Substitutions in a helical minibinder against a PadR domain

The starting design is a 68-residue minibinder that lays two helices against the PadR N-terminal domain-containing protein, a transcription regulator from a Heimdallarchaeota archaeon.

Target sequence: MDELEDQYSKWKGQLNRGLIEFVTLLLLRKERHGYDILQLIRANIPVAEEIADGPIYALLSRLKHRGFLSSKLLQKQGKNRRYFSLTSSGVNLLQKMLQDWEIITSAIGEFQDISES

Starting design: MSKKEIKAEIKSLEKQQEAVFKILDKLDEQGDDGEERNRAQNIVYELFLRIDALEFELNEIEEEEENQ

In silico complex, binder last:
């Protein structure tokens, strides 16, 4: 039992590093503020349900620094919020990730069929 | 703080953040998931919060000047 939980926890940690970047880019096909991204990830991706603010904002900052995101201040009803969106380079990066994701999911399906036959 | 001082502080904080990005890049190449990586991420986040607050302050000053 302890071996199972330890191995599962290690697998989850490794999965989250790439997965969080990918889903963050997916969510940013629509302009969003960082807290919205955090809440959507926590609510919809069980392996990332405990992700903290720091990693998300660090990721957003790194992606923006590398030219994949832009941000802007939006004022609505007297409140200022920072929103993020994809640049054209960010769209291109996401497109490459989506193509690879399609290949990965197809391969997993094939492997499951092999094991059952 | 004056506009000039705010802009200078933002530039200083952005340079600090860039240095931490380089540390994170190196840790990622090494596959390091430990405490040093967590600390670097927290520093980037803390710098983001400080830069964000200053950019909001700068925006308010610039909007007041436009309305005069």

On the binder's first helix, Phe21 and Leu24 rest against target Arg62, while Asp25 and Asp28 form salt bridges among target Arg17, Arg62 and Arg66. The second helix crosses the target's helical stretch from Asp53 to Ala58 and reaches the strands bearing Leu73, Arg82 and Phe84. All structures and outcomes here come from computational prediction and scoring of the interface, not from measurement. Every substitution is in the binder, and each mutant is built on, and compared with, the best design so far.

Problem: What happens when V44N and D52N are made together in the second helix?

Solution: Predicted affinity is much lower. Val44 lies against target Ala58, whereas Asn44 hydrogen-bonds to that residue's backbone and to target Ser61. Asn52 trades a salt bridge with target Arg82 for a hydrogen bond. The new bonds may not repay the loss of a nonpolar contact and a charge pair, though neither substitution can be blamed alone.

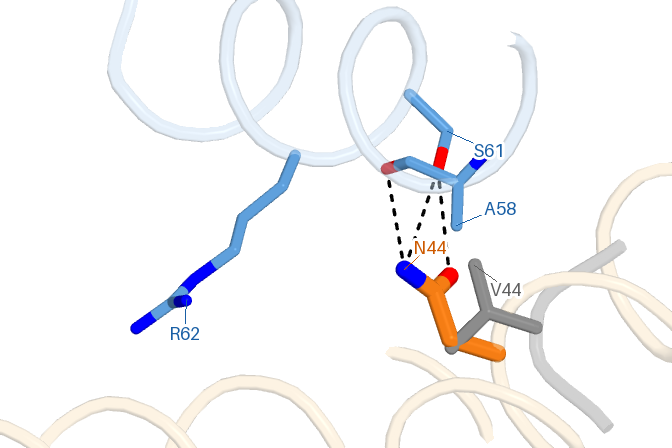
V44N beside Ala58, Ser61 and Arg62, with the old side chain gray, the new one orange and target residues blue. Throughout, dashed lines are the polar contacts of just the one model drawn; only those that persist from model to model count as bonds in the text.

Problem: How does Q41E, early in the second helix, affect the design?

Solution: It is predicted to improve binding and is carried forward. Glu41 sits against target Pro55 and Ala58 just as glutamine does, and binder Tyr45 gains a hydrogen bond to target Asp53. A negative charge may suit this arginine-rich surface, but Glu41 forms no salt bridge of its own.

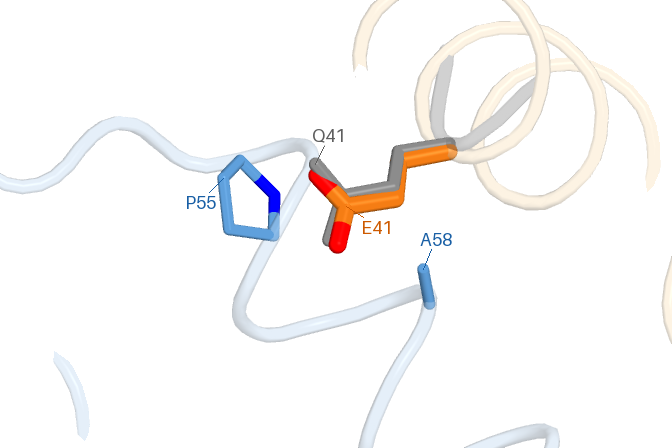
Q41E with target Pro55 and Ala58.

Problem: What does D52T do farther along that helix?

Solution: The mutant is superior by the score, so Thr52 joins Glu41. The aspartate's salt bridge to target Arg82 gives way to a hydrogen bond plus close packing, a combination that threonine's hydroxyl and methyl groups plausibly allow. Binder Phe56 also reaches target Leu74, while binder Asn59 leaves target Leu73.

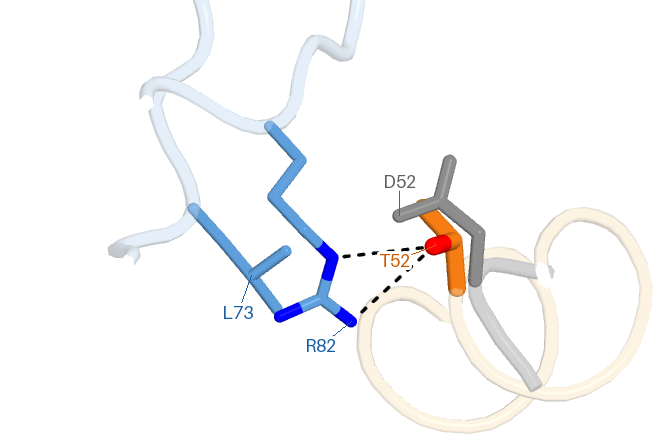
D52T with target Leu73 and Arg82.

Problem: What is the effect of D33E, in the loop between the helices?

Solution: It is predicted to be harmless, but brings no gain and is not kept. Either acid forms a salt bridge with target Arg17, so the loop seems to accommodate the extra length. Binder Phe56 loses touch with target Leu74 at no evident cost.

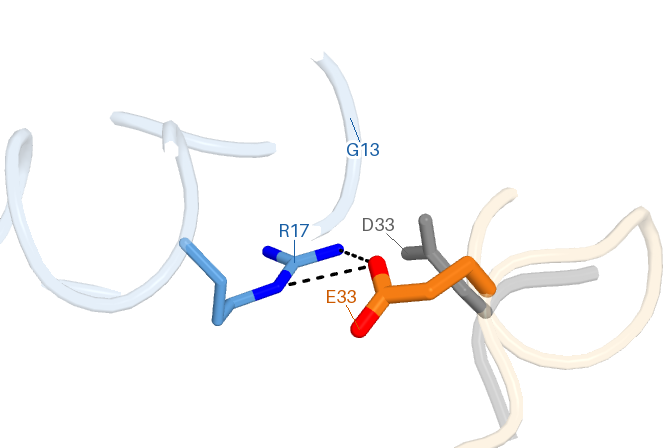
D33E with target Gly13 and Arg17.

Problem: How does L24V, in the first helix, fare?

Solution: It is predicted to impair binding severely. Leu24 leans on target Arg62, but the shorter valine makes no lasting contact. Binder Asp25 also loses its salt bridge to that arginine, and binder Tyr45 its hydrogen bond to target Asp53. Leucine probably helps hold the arginine where the neighboring acid can reach it.

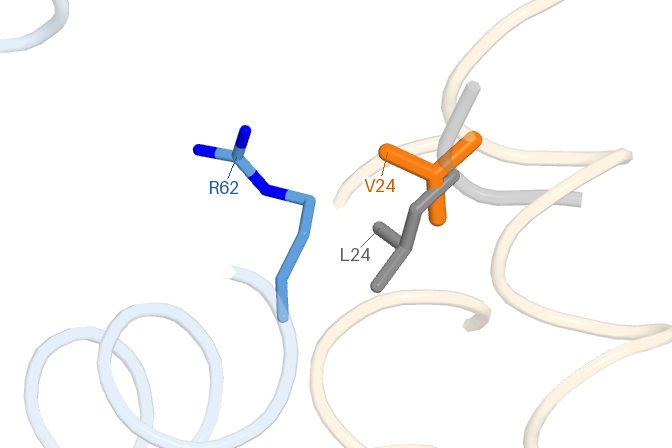
L24V with target Arg62.

Problem: What follows from T52G, in the second helix?

Solution: Predicted affinity is lower, and Thr52 stays. Glycine has no side chain to bond with or pack against target Arg82, and binder Phe56 slips away from target Leu74 and Arg81. Glycine's flexibility may also loosen the helix.

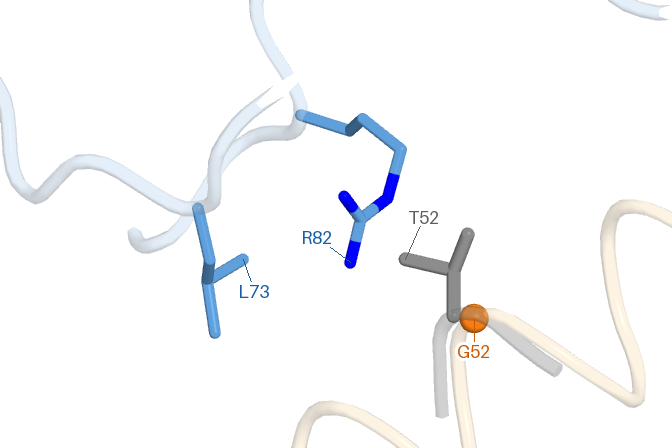
T52G with target Leu73 and Arg82.

Problem: How do R37E and F56Y, toward opposite ends of the second helix, perform together?

Solution: The pair is far inferior by the score. Arg37 sits near the like charges of target Arg17 and Arg62, and Glu37 replaces that with a salt bridge to Arg17. However, Tyr56 keeps only target Leu73 and Asn80, giving up phenylalanine's contacts with Leu74 and Arg81. The added hydroxyl may fit poorly against the strands, but it is not tested alone.

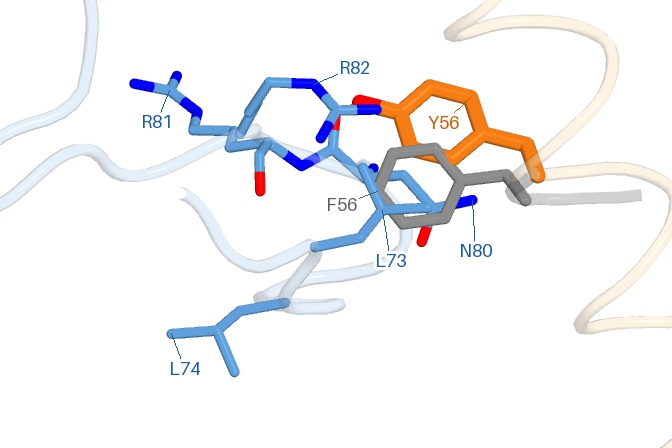
F56Y with target Leu73, Leu74, Asn80, Arg81 and Arg82.

Problem: What does E41A do in the second helix?

Solution: This substitution is predicted to be very harmful. Glu41 covers target Pro55 and Ala58, while alanine only grazes Gly54 and Ala58. The position appears to need enough side chain to span the gap, and alanine removes the charge as well.

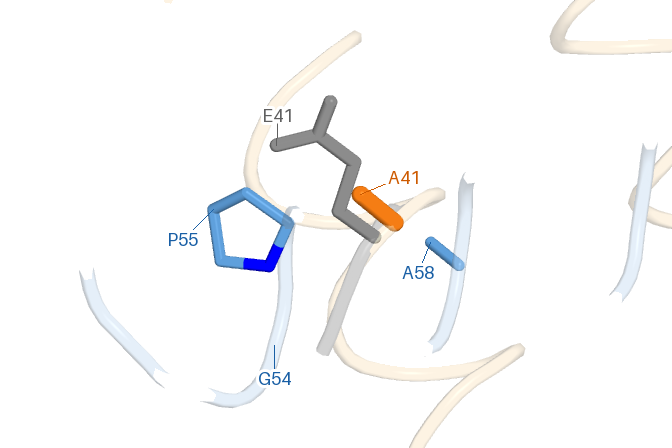
E41A with target Gly54, Pro55 and Ala58.

Problem: What comes of combining R37T and T52E in the second helix?

Solution: The mutant's predicted affinity is far lower. Thr37 removes a positive charge near the target's arginines but hardly reaches Arg17, which also loses its salt bridge with binder Asp33. Glu52 only brushes target Arg82, where threonine both bonds and packs. An opposite charge evidently does not guarantee a salt bridge, although the two substitutions' shares of the loss are unknown.

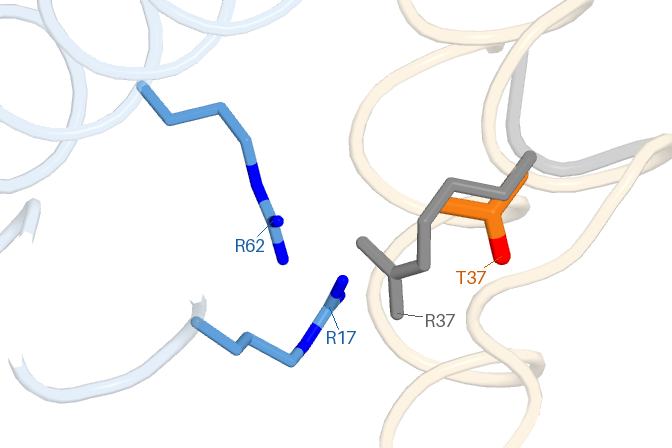
R37T with target Arg17 and Arg62.

Problem: What happens with D28E in the first helix and E41K in the second?

Solution: Together they are predicted to impair binding greatly. The mutant cannot be placed reliably on the target, so its contacts are unknown. Lengthening Asp28 might upset its salt bridge with target Arg62, and Lys41 brings positive charge toward an already positive surface, but both explanations are conjecture.

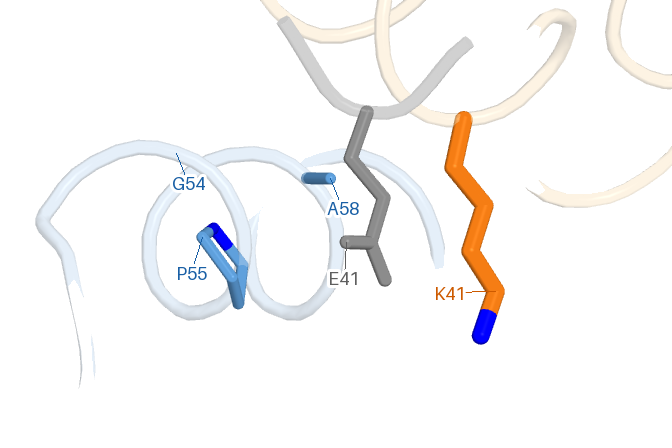
E41K with target Gly54, Pro55 and Ala58.

Problem: How does the design respond to D28N and E55T, one in each helix?

Solution: By the score it is much inferior, and again the prediction finds no trustworthy binding arrangement. In the best design so far, Asp28 pairs with target Arg62 and Glu55 with target Arg82. Neutralizing both may remove anchors at two distant parts of the interface.

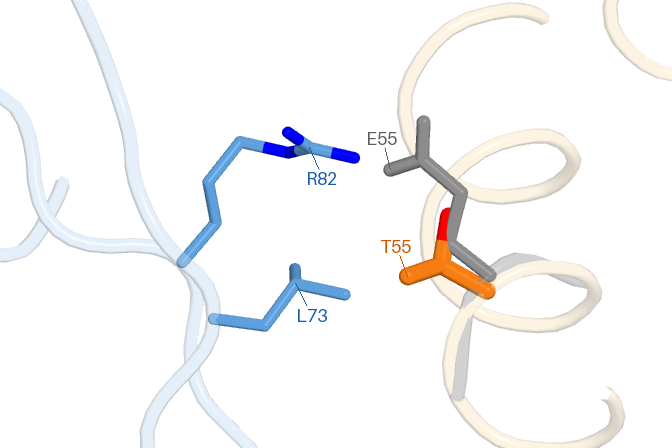
E55T, with the mutant laid onto the earlier design's pose, beside target Leu73 and Arg82.

Problem: What do Y45K and L49F, a turn apart in the second helix, do together?

Solution: Predicted affinity is higher, and both are carried forward with Glu41 and Thr52. Lys45 keeps tyrosine's packing against target Asp53, Gly54 and Tyr57, and turns the hydrogen bond with Asp53 into a salt bridge. Phe49 reaches target Tyr57, with which leucine has no stable contact. Both the charge pair and the aromatic contact could contribute, so the credit belongs to the pair.

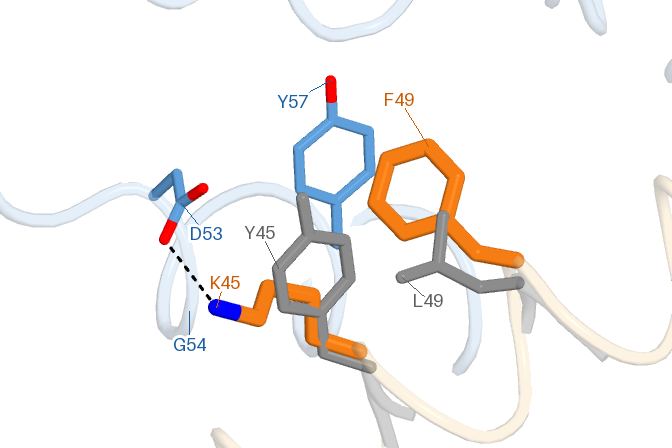
Y45K and L49F with target Asp53, Gly54 and Tyr57.

Problem: What is the result of R37S with E41N, also a turn apart?

Solution: The mutant is about level by the score and is not adopted. Ser37 withdraws from the target, removing the like charge near Arg17 and Arg62. Asn41 still lies against target Pro55 and Ala58 and adds Gly54. A neutral residue can therefore serve at position 41 in this pairing, though relief from repulsion could be masking a cost.

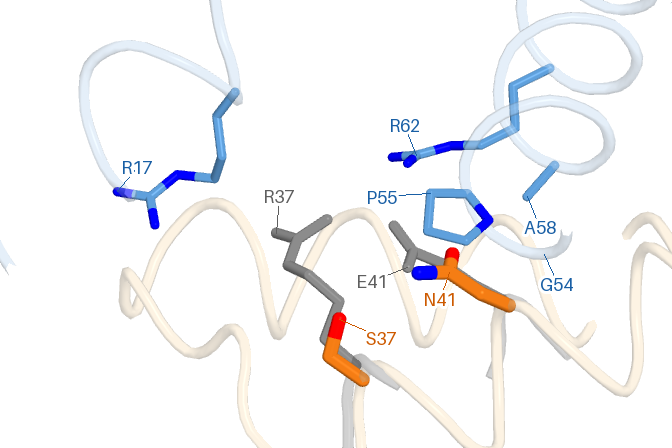
E41N and R37S with target Arg17, Gly54, Pro55, Ala58 and Arg62.

Problem: How do L24Y in the first helix and K45N in the second turn out?

Solution: They are predicted to be highly harmful, leaving no dependable model of the complex. Tyrosine may be too bulky for leucine's place beside target Arg62, and asparagine cannot form lysine's salt bridge with target Asp53. Either or both could be responsible.

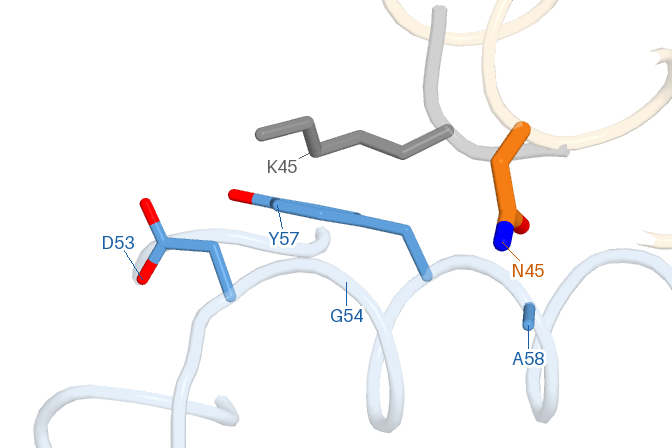
K45N with target Asp53, Gly54, Tyr57 and Ala58.

Problem: What does F49P do in the middle of the second helix?

Solution: Predicted affinity drops sharply. The contact between Phe49 and target Tyr57 disappears. Since leucine also lacks that contact in earlier designs, some of the damage probably comes from proline itself, which cannot donate a backbone hydrogen bond and tends to bend helices.

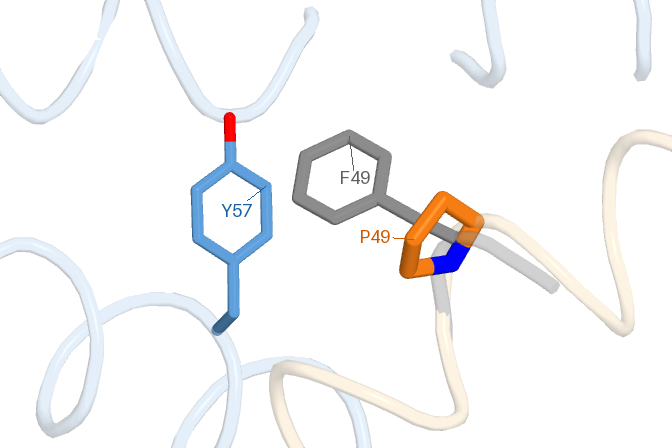
F49P with target Tyr57.

Problem: What is the effect of Q17M and F21I, both in the first helix?

Solution: The pair is predicted to be neutral and is not retained. Ile21 keeps phenylalanine's contacts with target Arg62 and His65 but loses Ser61. Met17 settles against that serine, which glutamine scarcely touches, so one nonpolar side chain may be compensating for the other.

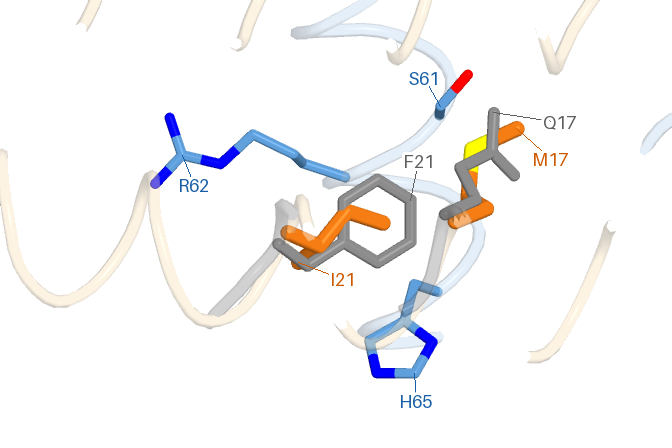
F21I and Q17M with target Ser61, Arg62 and His65.

Problem: How do F21H in the first helix and D33V in the loop fare?

Solution: This combination is predicted to impair binding and is set aside. His21 hydrogen-bonds to target Ser61 but gives up His65. Asp33 by now only skims target Gly13, as does valine. Elsewhere, binder Leu24 and Asp25 lose target Arg62, and binder Asp28 loses its salt bridge to target Arg17. The polar ring may shift the first helix, though a contribution from the loop cannot be excluded.

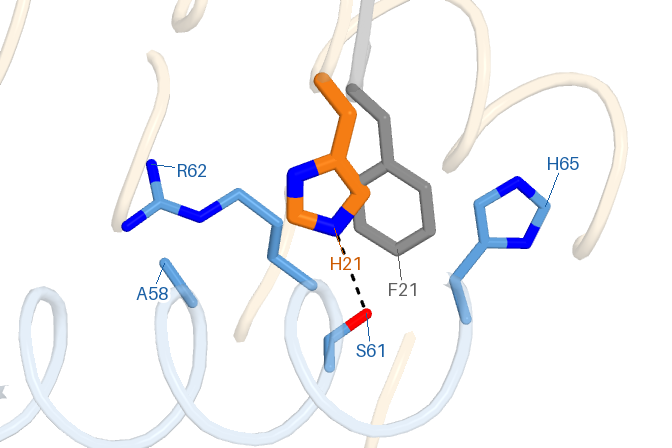
F21H with target Ala58, Ser61, Arg62 and His65.

The best design overall carries Q41E, Y45K, L49F and D52T. Its predicted affinity is much higher than that of the starting design, and its interface is modelled with confidence.

Final design: MSKKEIKAEIKSLEKQQEAVFKILDKLDEQGDDGEERNRAENIVKELFFRITALEFELNEIEEEEENQ

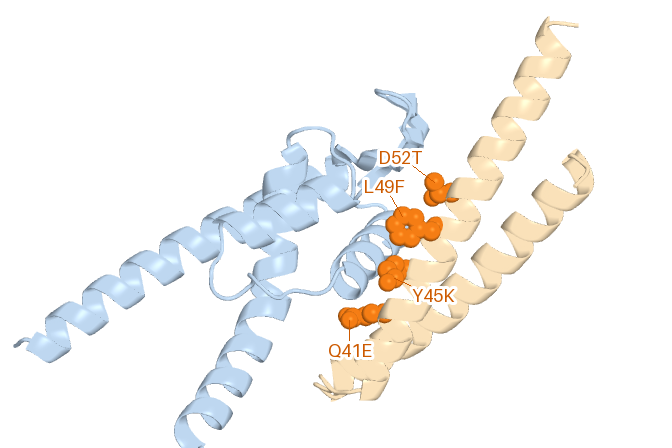
The final complex, with the target pale blue, the binder pale orange and the side chains that differ from the start as orange spheres.

For this target, the predictions favor a binder that combines acids with close packing around the arginines. On the binder's first helix, that means leucine at 24 against target Arg62, a sizable nonpolar residue at 21, and aspartates at 25 and 28. On the second, they favor glutamate at 41 over target Pro55 and Ala58, with asparagine tolerated alongside Ser37, and lysine at 45 with phenylalanine at 49 facing target Asp53 and Tyr57. Threonine at 52 is the preferred partner for target Arg82. The best design also retains binder Val44, Phe48, Glu55 and Phe56, although Phe48 is never varied and the others change only in pairs.

The predictions argue against shortening binder Leu24, cutting position 41 to alanine, and placing glycine at 52 or proline at 49. They also caution against neutralizing binder Asp28 and Glu55 together, and against adding a hydrogen bond or salt bridge at the expense of existing packing.